# Tuning a nanobody against ribosomal protein uL22

The target is uL22, a protein of the bacterial large ribosomal subunit: MSEKVRALHKNSNISPQKAGLMADAIRGLNVDRAIAVLALSPTKSARLYEKVLKSAIANAEQNHGLDVDALFVSEAKADAGMTLKRFRPKGMGRMRKRFHRHSHLTVSVSERG

The starting binder is a nanobody (VHH): QVQLQESGGGLVQPGGSLRLSCAASGFLLELHAMNWVRQAPGEGREWVSSITAIDGTTYYADSVKGRFTIARDNVKNTLYLLMDSLKSDDTAVYYCARSTGRSMPNIELYHSWGQGTQVTVSS

Folding the sequences together gives this model.
Amino acid sequence: MSEKVRALHKNSNISPQKAGLMADAIRGLNVDRAIAVLALSPTKSARLYEKVLKSAIANAEQNHGLDVDALFVSEAKADAGMTLKRFRPKGMGRMRKRFHRHSHLTVSVSERG
Amino acid sequence: QVQLQESGGGLVQPGGSLRLSCAASGFLLELHAMNWVRQAPGEGREWVSSITAIDGTTYYADSVKGRFTIARDNVKNTLYLLMDSLKSDDTAVYYCARSTGRSMPNIELYHSWGQGTQVTVSS
């Protein structure tokens, strides 16, 4: 059974929908390929997932002794986190409601076996 | 296939500076621990410096601390050794090598090596 090494970043400032699209793009890729995909994407979600993925890779190599050349993204997902309500003045006494959605970002890596 | 190619060696006067380069192909350099090792004529291999995967924490042998700087350029996929205040004792063939994060001074555990580049420090 392949060892799975997980990284989790709670309440990242990105909507679950946007984060989920990035998770789909990297799921199943070898980690070097996944890093390349994330590096080429100019989006905020790519920067967030790059950090999460690198945390998982470093943990796998340093703490679990896994071979980085054999690692792939075995899990990538975004779950709904907290939502903040914001109100912005619009002039003339009006207020506009704004929602700032957050996500729990998960990336796991495993050796191909 | 994994390949490492060193360059930038040469003849320099004591107190001088050189920058060694190690071009990597076949793998992403950032994802691996990388090392510089040197071998003076008639001597065994000596660990010089290492940089860890990802976070890039650097380590140096006592003999080179304060004078040498290991660095990497992830865009060019190239490892560097910036050598300042060179001494005649620094004369050696310098190799770059790929390893795991736990092997730093234990050069017996390094798996991929370059061909080496000669550095000669003479008055």
């Amino acid at each position: 059974m392949s060892e799975k090494v997980r990284a989790l970043h709670k309440n990242s400032n990105i909507s679950p929908q946007k984060a989920g699209l990035m998770a789909d793009a990297i799921r199943g890729l070898n980690v070097d390929r996944a890093i390349a995909v994330l590096a080429l994407s100019p989006t905020k979600s790519a920067r967030l997932y790059e950090k999460v993925l690198k945390s998982a890779i470093a943990n796998a190599e340093q703490n679990h002794g896994l071979d980085v050349d054999a690692l792939f993204v075995s899990e990538a997902k975004a779950d709904a986190g907290m939502t903040l309500k914001r109100f912005r003045p619009k002039g003339m006494g009006r207020m506009r409601k704004r929602f700032h959605r957050h996500s729990h970002l998960t990336v796991s890596v495993s050796e191909r076996g | 296939q994994v390949q490492l190619q060193e360059s930038g060696g040469g003849l320099v006067q004591p107190g001088g500076s050189l920058r060694l380069s190690c071009a990597a192909s076949g793998f992403l350099l950032e994802l691996h621990a990388m090392n510089w090792v040197r071998q003076a004529p008639g001597e065994g291999r000596e660990w010089v410096s290492s940089i860890t995967a990802i976070d890039g924490t650097t380590y140096y042998a006592d003999s080179v601390k304060g004078r040498f700087t290991i660095a990497r350029d992830n865009v060019k996929n190239t490892l560097y050794l910036l050598m300042d205040s060179l001494k005649s004792d620094d004369t050696a063939v310098y190799y770059c090598a790929r390893s795991t994060g736990r092997s730093m001074p234990n050069i017996e555990l390094y798996h991929s090596w370059g061909q080496g580049t000669q550095v000669t420090v003479s008055s």

Residues are numbered sequentially along each chain, not by an antibody scheme. Every structure and effect on binding here comes from computation, not experiment.

The site on the target is mostly helical. It mixes hydrophobic residues (Val31, Ile35, Ile57, Ala58, Val68) with charged ones (Asp32, Lys54, Glu61, Asp69) and polar neighbors such as Gln62. All three of the nanobody's binding loops, CDR1 to CDR3, reach it. Each trial mutates the best design so far and is compared with it.

## L31R

What happens when binder Leu31 in CDR1 becomes arginine? The mutation is computed to be strongly unfavorable. Leucine rests against target Asp32 and Val68, whereas the variant cannot be placed reliably. A long, charged side chain probably suits this partly hydrophobic spot poorly.

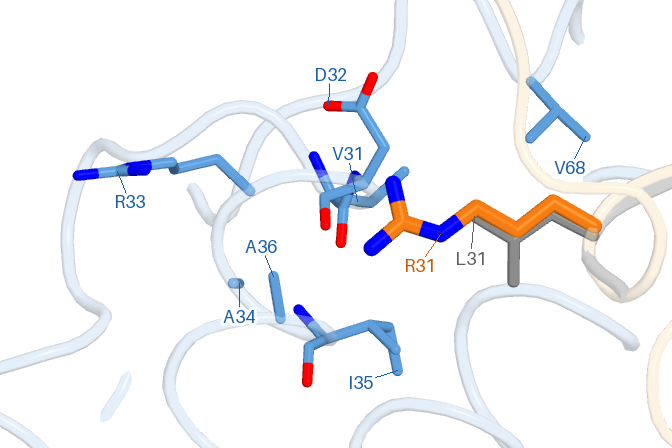
L31R laid onto the earlier design's pose, with the old side chain gray, the new one orange, and target residues including Val31, Asp32, Ile35 and Val68 blue. Only one of the repeated predictions is pictured each time, with dashes for its possible hydrogen bonds; the text counts only contacts that most of the models share.

## I54D and R102H

How does aspartate at CDR2 position 54 fare alongside histidine at CDR3 position 102? The computed effect is very unfavorable, and the binding position becomes uncertain. Binder Ile54 had nestled against target Lys54, Ile57 and Ala58, while binder Arg102 only grazed target Gln62 and Asn63. Losing the isoleucine is the likelier cause, though the trial cannot separate the two.

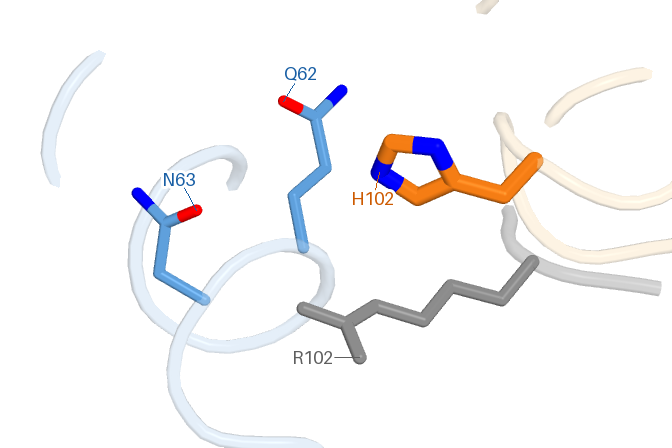
R102H beside target Gln62 and Asn63.

## E30M

Can methionine stand in for binder Glu30 in CDR1? This swap is computed to be unfavorable. Glutamate forms a salt bridge with target Lys54, which uncharged methionine cannot do. That may explain the result, although the variant has no dependable pose.

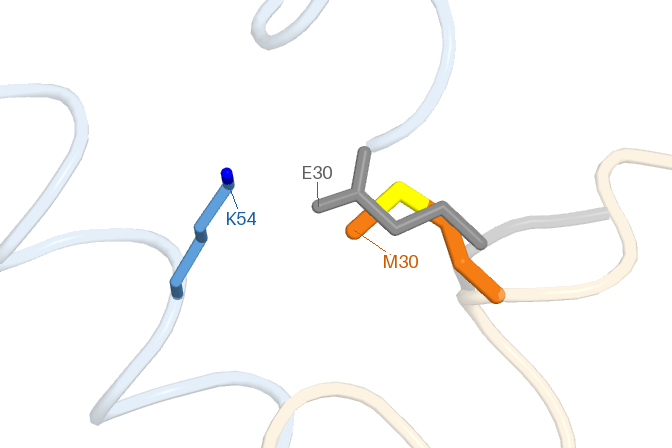
E30M beside target Lys54.

## H32Q

What does glutamine do in place of binder His32 in CDR1? The calculation finds it unfavorable. Histidine lies against target Val68 and hydrogen-bonds to target Asp69. Glutamine can also form hydrogen bonds, but its modelled complex is too uncertain to show what survives.

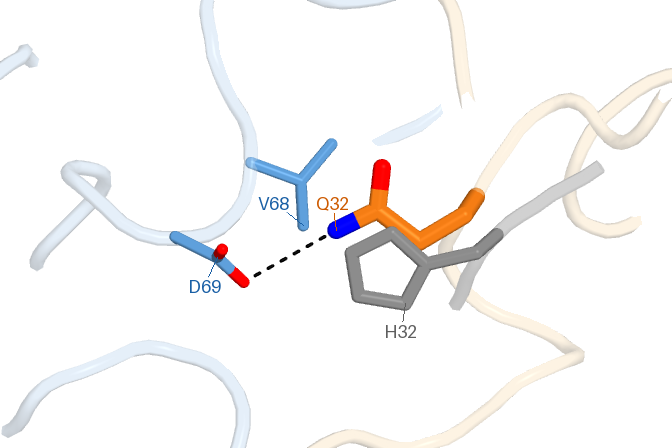
H32Q near target Val68 and Asp69.

## R98K and G101R

What if CDR3 takes lysine at 98 and arginine at 101? Together they are computed to be roughly neutral, so the starting design stays. Binder Lys98 keeps the salt bridge that Arg98 made with target Asp69. Binder Arg101 retains glycine's backbone hydrogen bond to target Glu61 and adds packing against target Glu61 and Gln62, without a clear net gain.

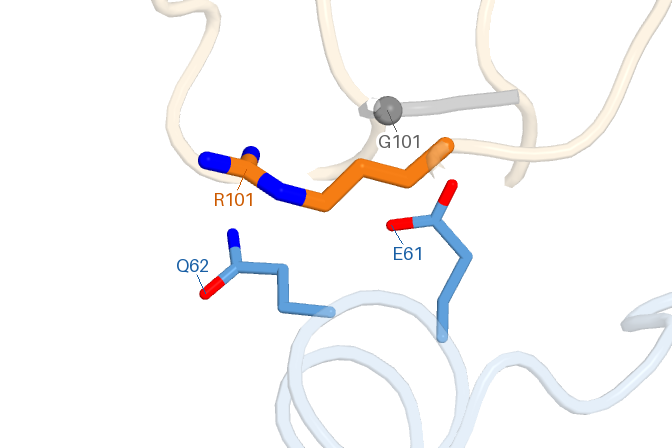
G101R beside target Glu61 and Gln62.

## H32R

How does arginine compare with binder His32? It is computed to be strongly favorable, making this the best design so far. Arginine keeps the contact with target Val68 and replaces histidine's hydrogen bond with salt bridges to target Asp32 and Asp69. Its reach and positive charge seem well matched to these acids. Binder Leu28 also gains a backbone hydrogen bond to target Asp32, and binder Leu31 now meets target Ile57.

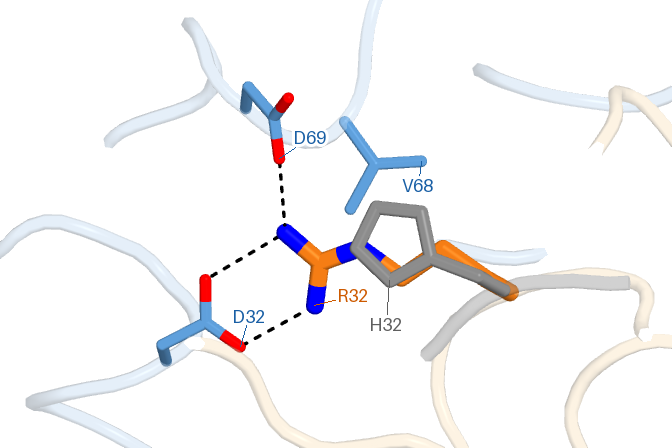
H32R with target Asp32, Val68 and Asp69.

## L31F and R32I

What comes of putting phenylalanine at 31 and isoleucine at 32 in CDR1? The pair is computed to be highly unfavorable, with no trustworthy pose. Binder Leu31 had fitted among target Val31, Asp32, Ile35 and Ile57, where a rigid ring may sit awkwardly. Isoleucine cannot make the salt bridges of binder Arg32. Either mutation, or both, could be responsible.

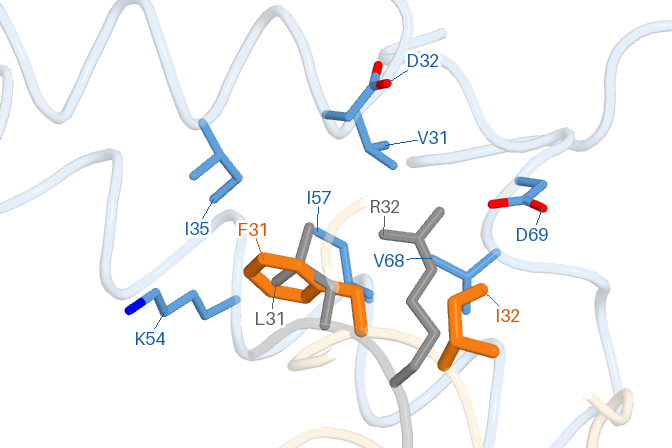
L31F and R32I amid target Val31, Asp32, Ile35, Lys54, Ile57, Val68 and Asp69.

## G101L and H111K

How does CDR3 respond to leucine at 101 and lysine at 111? The computed outcome is favorable, and both mutations are carried forward. Binder Leu101 preserves the backbone hydrogen bond to target Glu61 and lays its side chain against target Glu61 and Gln62, although binder Arg32 loses touch with target Val68. Neither residue at binder position 111 makes a lasting contact, so leucine's packing is a plausible but unisolated explanation.

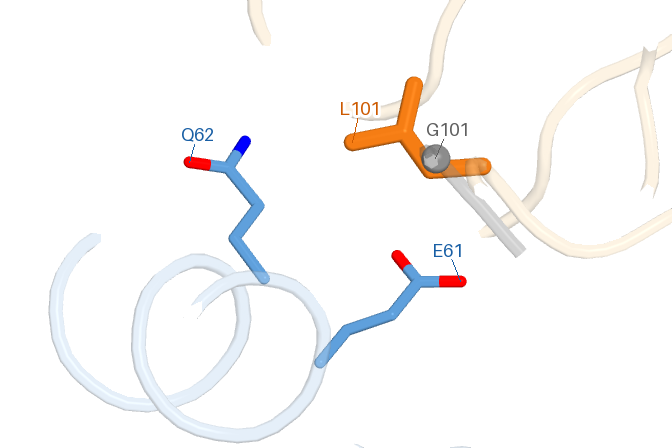
G101L beside target Glu61 and Gln62.

## I54K

What is the effect of lysine in place of binder Ile54? It comes out as strongly unfavorable in the calculation. Isoleucine's close fit against target Lys54, Ile57 and Ala58 gives way to glancing contact with target Ala58 and Gln62. Lost hydrophobic packing, perhaps with repulsion from the target's own Lys54, could account for this.

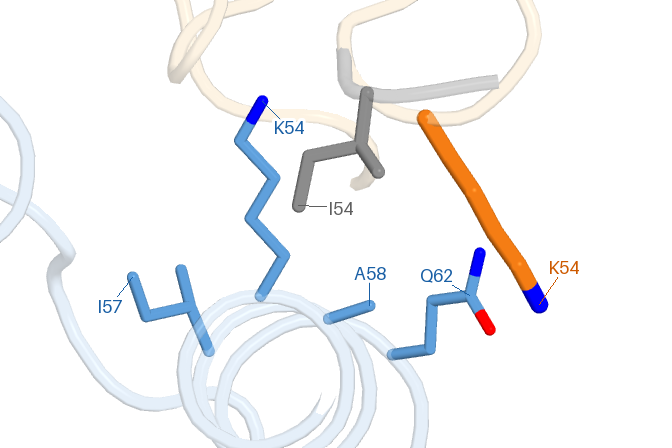
I54K near target Lys54, Ile57, Ala58 and Gln62.

## R32N and L101R

Suppose binder Arg32 becomes asparagine while Leu101 becomes arginine: what follows? A large unfavorable change is computed. The short, neutral Asn32 loses both salt bridges and merely brushes target Asp69. Binder Arg101 keeps the backbone hydrogen bond and contact with target Gln62, but no longer packs against target Glu61.

Binder Leu28 also loses its hydrogen bond, and binder Leu31 its contact with target Val31. A new salt bridge from binder Lys111 to target Asp67 apparently cannot compensate.

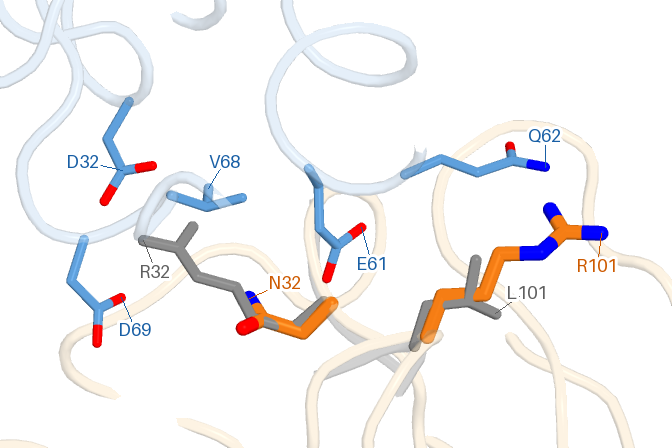
R32N and L101R with target Asp32, Glu61, Gln62, Val68 and Asp69.

## L28N and A53Y

Where do asparagine at CDR1 position 28 and tyrosine at CDR2 position 53 leave the design? The combination is computed to be very unfavorable. Binder Asn28 keeps leucine's contacts with target Asp32 but loses target Ile35. Binder Ala53 had skimmed target Glu61, whereas Tyr53 leans on target Ala58, and neighboring Ile54 loses target Ile57. Hydrophobic packing suffers in both loops, so neither mutation can be singled out.

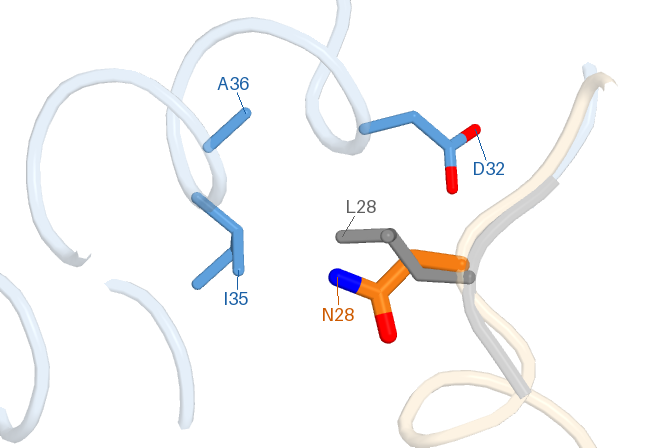
L28N near target Asp32, Ile35 and Ala36.

## T100V

Does it matter if binder Thr100 in CDR3 becomes the similarly shaped valine? Yes, the mutation is computed to be unfavorable. Threonine hardly reaches target Glu61, while valine settles against target Asp67, which also gains a salt bridge from binder Lys111. However, binder Leu101 loses its backbone hydrogen bond to target Glu61 and its packing against target Gln62, suggesting a costly shift of the loop.

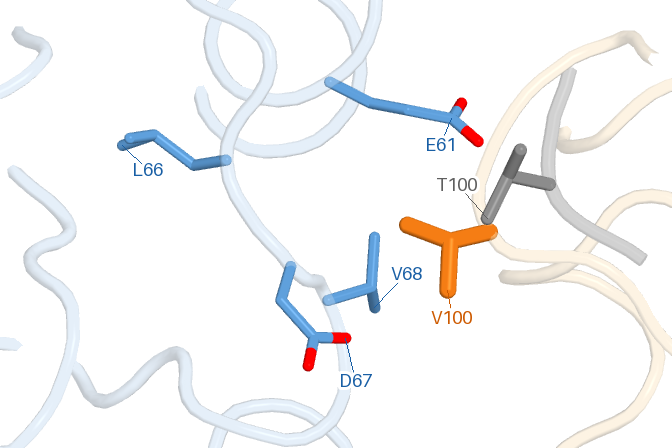
T100V with target Glu61, Leu66, Asp67 and Val68.

## A53G and R102K

What about glycine at CDR2 position 53 with lysine at CDR3 position 102? The computed result is essentially unchanged, and neither is kept. Glycine gives up alanine's faint contact with target Glu61. Lysine grazes target Gly65, where arginine grazed target His64 and Gly65. Binder Lys111 gains a salt bridge to target Asp67, but both mutated positions appear peripheral.

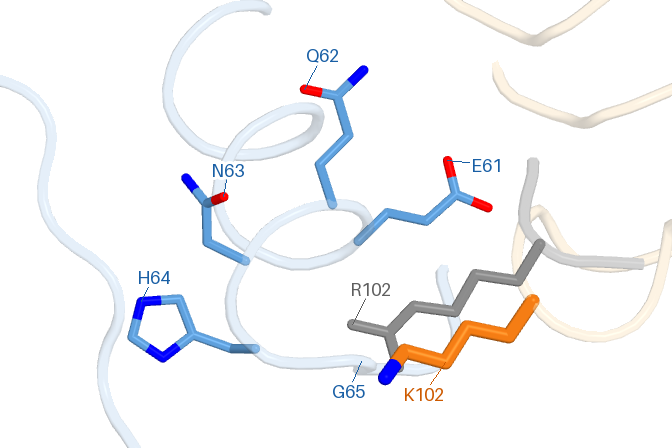
R102K near target Glu61 through Gly65.

## L28V

How does shortening binder Leu28 to valine play out? This CDR1 mutation is computed to be favorable and joins the best design so far. Valine keeps the backbone hydrogen bond to target Asp32 and the packing against target Asp32 and Ile35. Nearby, binder Glu30 gains packing against target Lys54, while binder Leu31 loses contact with target Asp32. The loop may sit more comfortably, but the contacts do not clearly explain the gain.

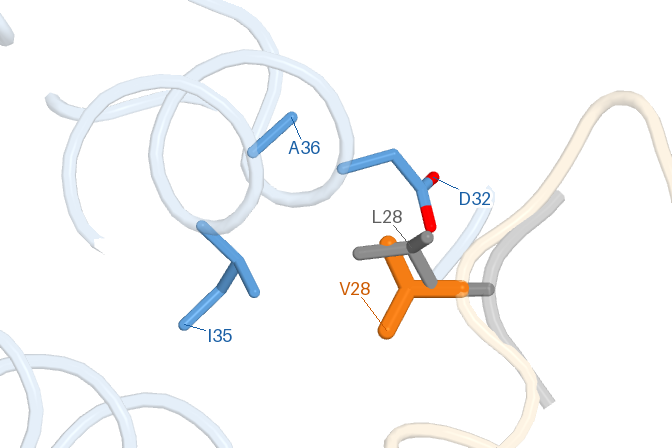
L28V near target Asp32, Ile35 and Ala36.

## E30I and L101G

What if binder Glu30 becomes isoleucine and Leu101 returns to glycine? The calculation rates the pair unfavorable. Ile30 scarcely meets target Lys54, losing glutamate's salt bridge and packing, and Gly101 retains only the backbone hydrogen bond to target Glu61. These losses seem to outweigh new salt bridges from binder Lys111 to target Asp67 and Asp69, and contact between binder Leu31 and target Ile35.

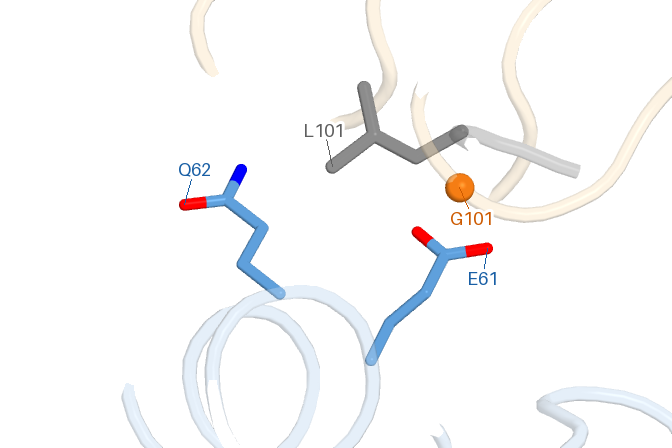
L101G beside target Glu61 and Gln62.

## L31Y

How does tyrosine fare in place of binder Leu31? Its computed effect is strongly unfavorable. Leucine touches target Val31 and Ile57, whereas tyrosine touches target Ile35, Lys54 and Ile57. Binder Glu30 loses its packing against target Lys54, though binder Lys111 gains a salt bridge to target Asp69. The larger ring may disturb the fit of CDR1 even as it finds new partners.

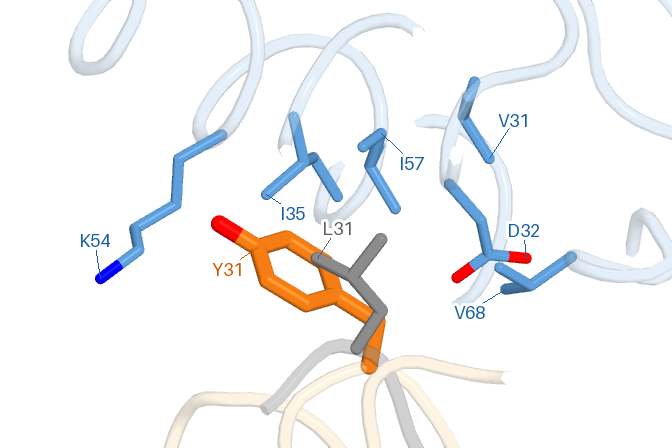
L31Y amid target Val31, Asp32, Ile35, Lys54, Ile57 and Val68.

## The resulting design

The best design overall carries L28V, H32R, G101L and H111K. It is computed to be far more favorable than the start, and its interface is predicted with confidence.

Its sequence is: QVQLQESGGGLVQPGGSLRLSCAASGFVLELRAMNWVRQAPGEGREWVSSITAIDGTTYYADSVKGRFTIARDNVKNTLYLLMDSLKSDDTAVYYCARSTLRSMPNIELYKSWGQGTQVTVSS

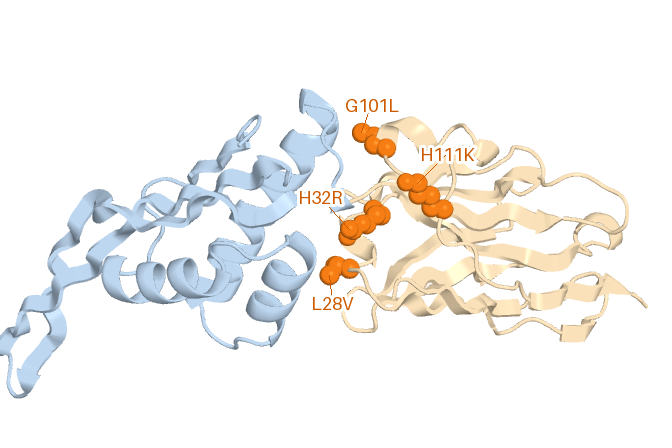
The whole final complex, with the target pale blue, the binder pale orange, and side chains that differ from the start as orange spheres.

## What uL22 wants from a binder

The predictions favor matched charges: binder Arg32 spanning target Asp32 and Asp69, binder Glu30 facing target Lys54, and a positive residue at binder position 98 facing target Asp69.

They also favor aliphatic packing from the binder: Val28 against target Ile35, Leu31 against target Val31 and Ile57, and Ile54 against target Lys54, Ile57 and Ala58. Binder Leu101, favored together with Lys111, covers target Glu61 and Gln62, and its backbone hydrogen bond holds with threonine, but not valine, at position 100.

The changes to avoid, by these predictions, are arginine or an aromatic ring at binder position 31, a charge at 54, and loss of the charge at 30 or 32. Extra contacts elsewhere are not expected to help if they come at the expense of these.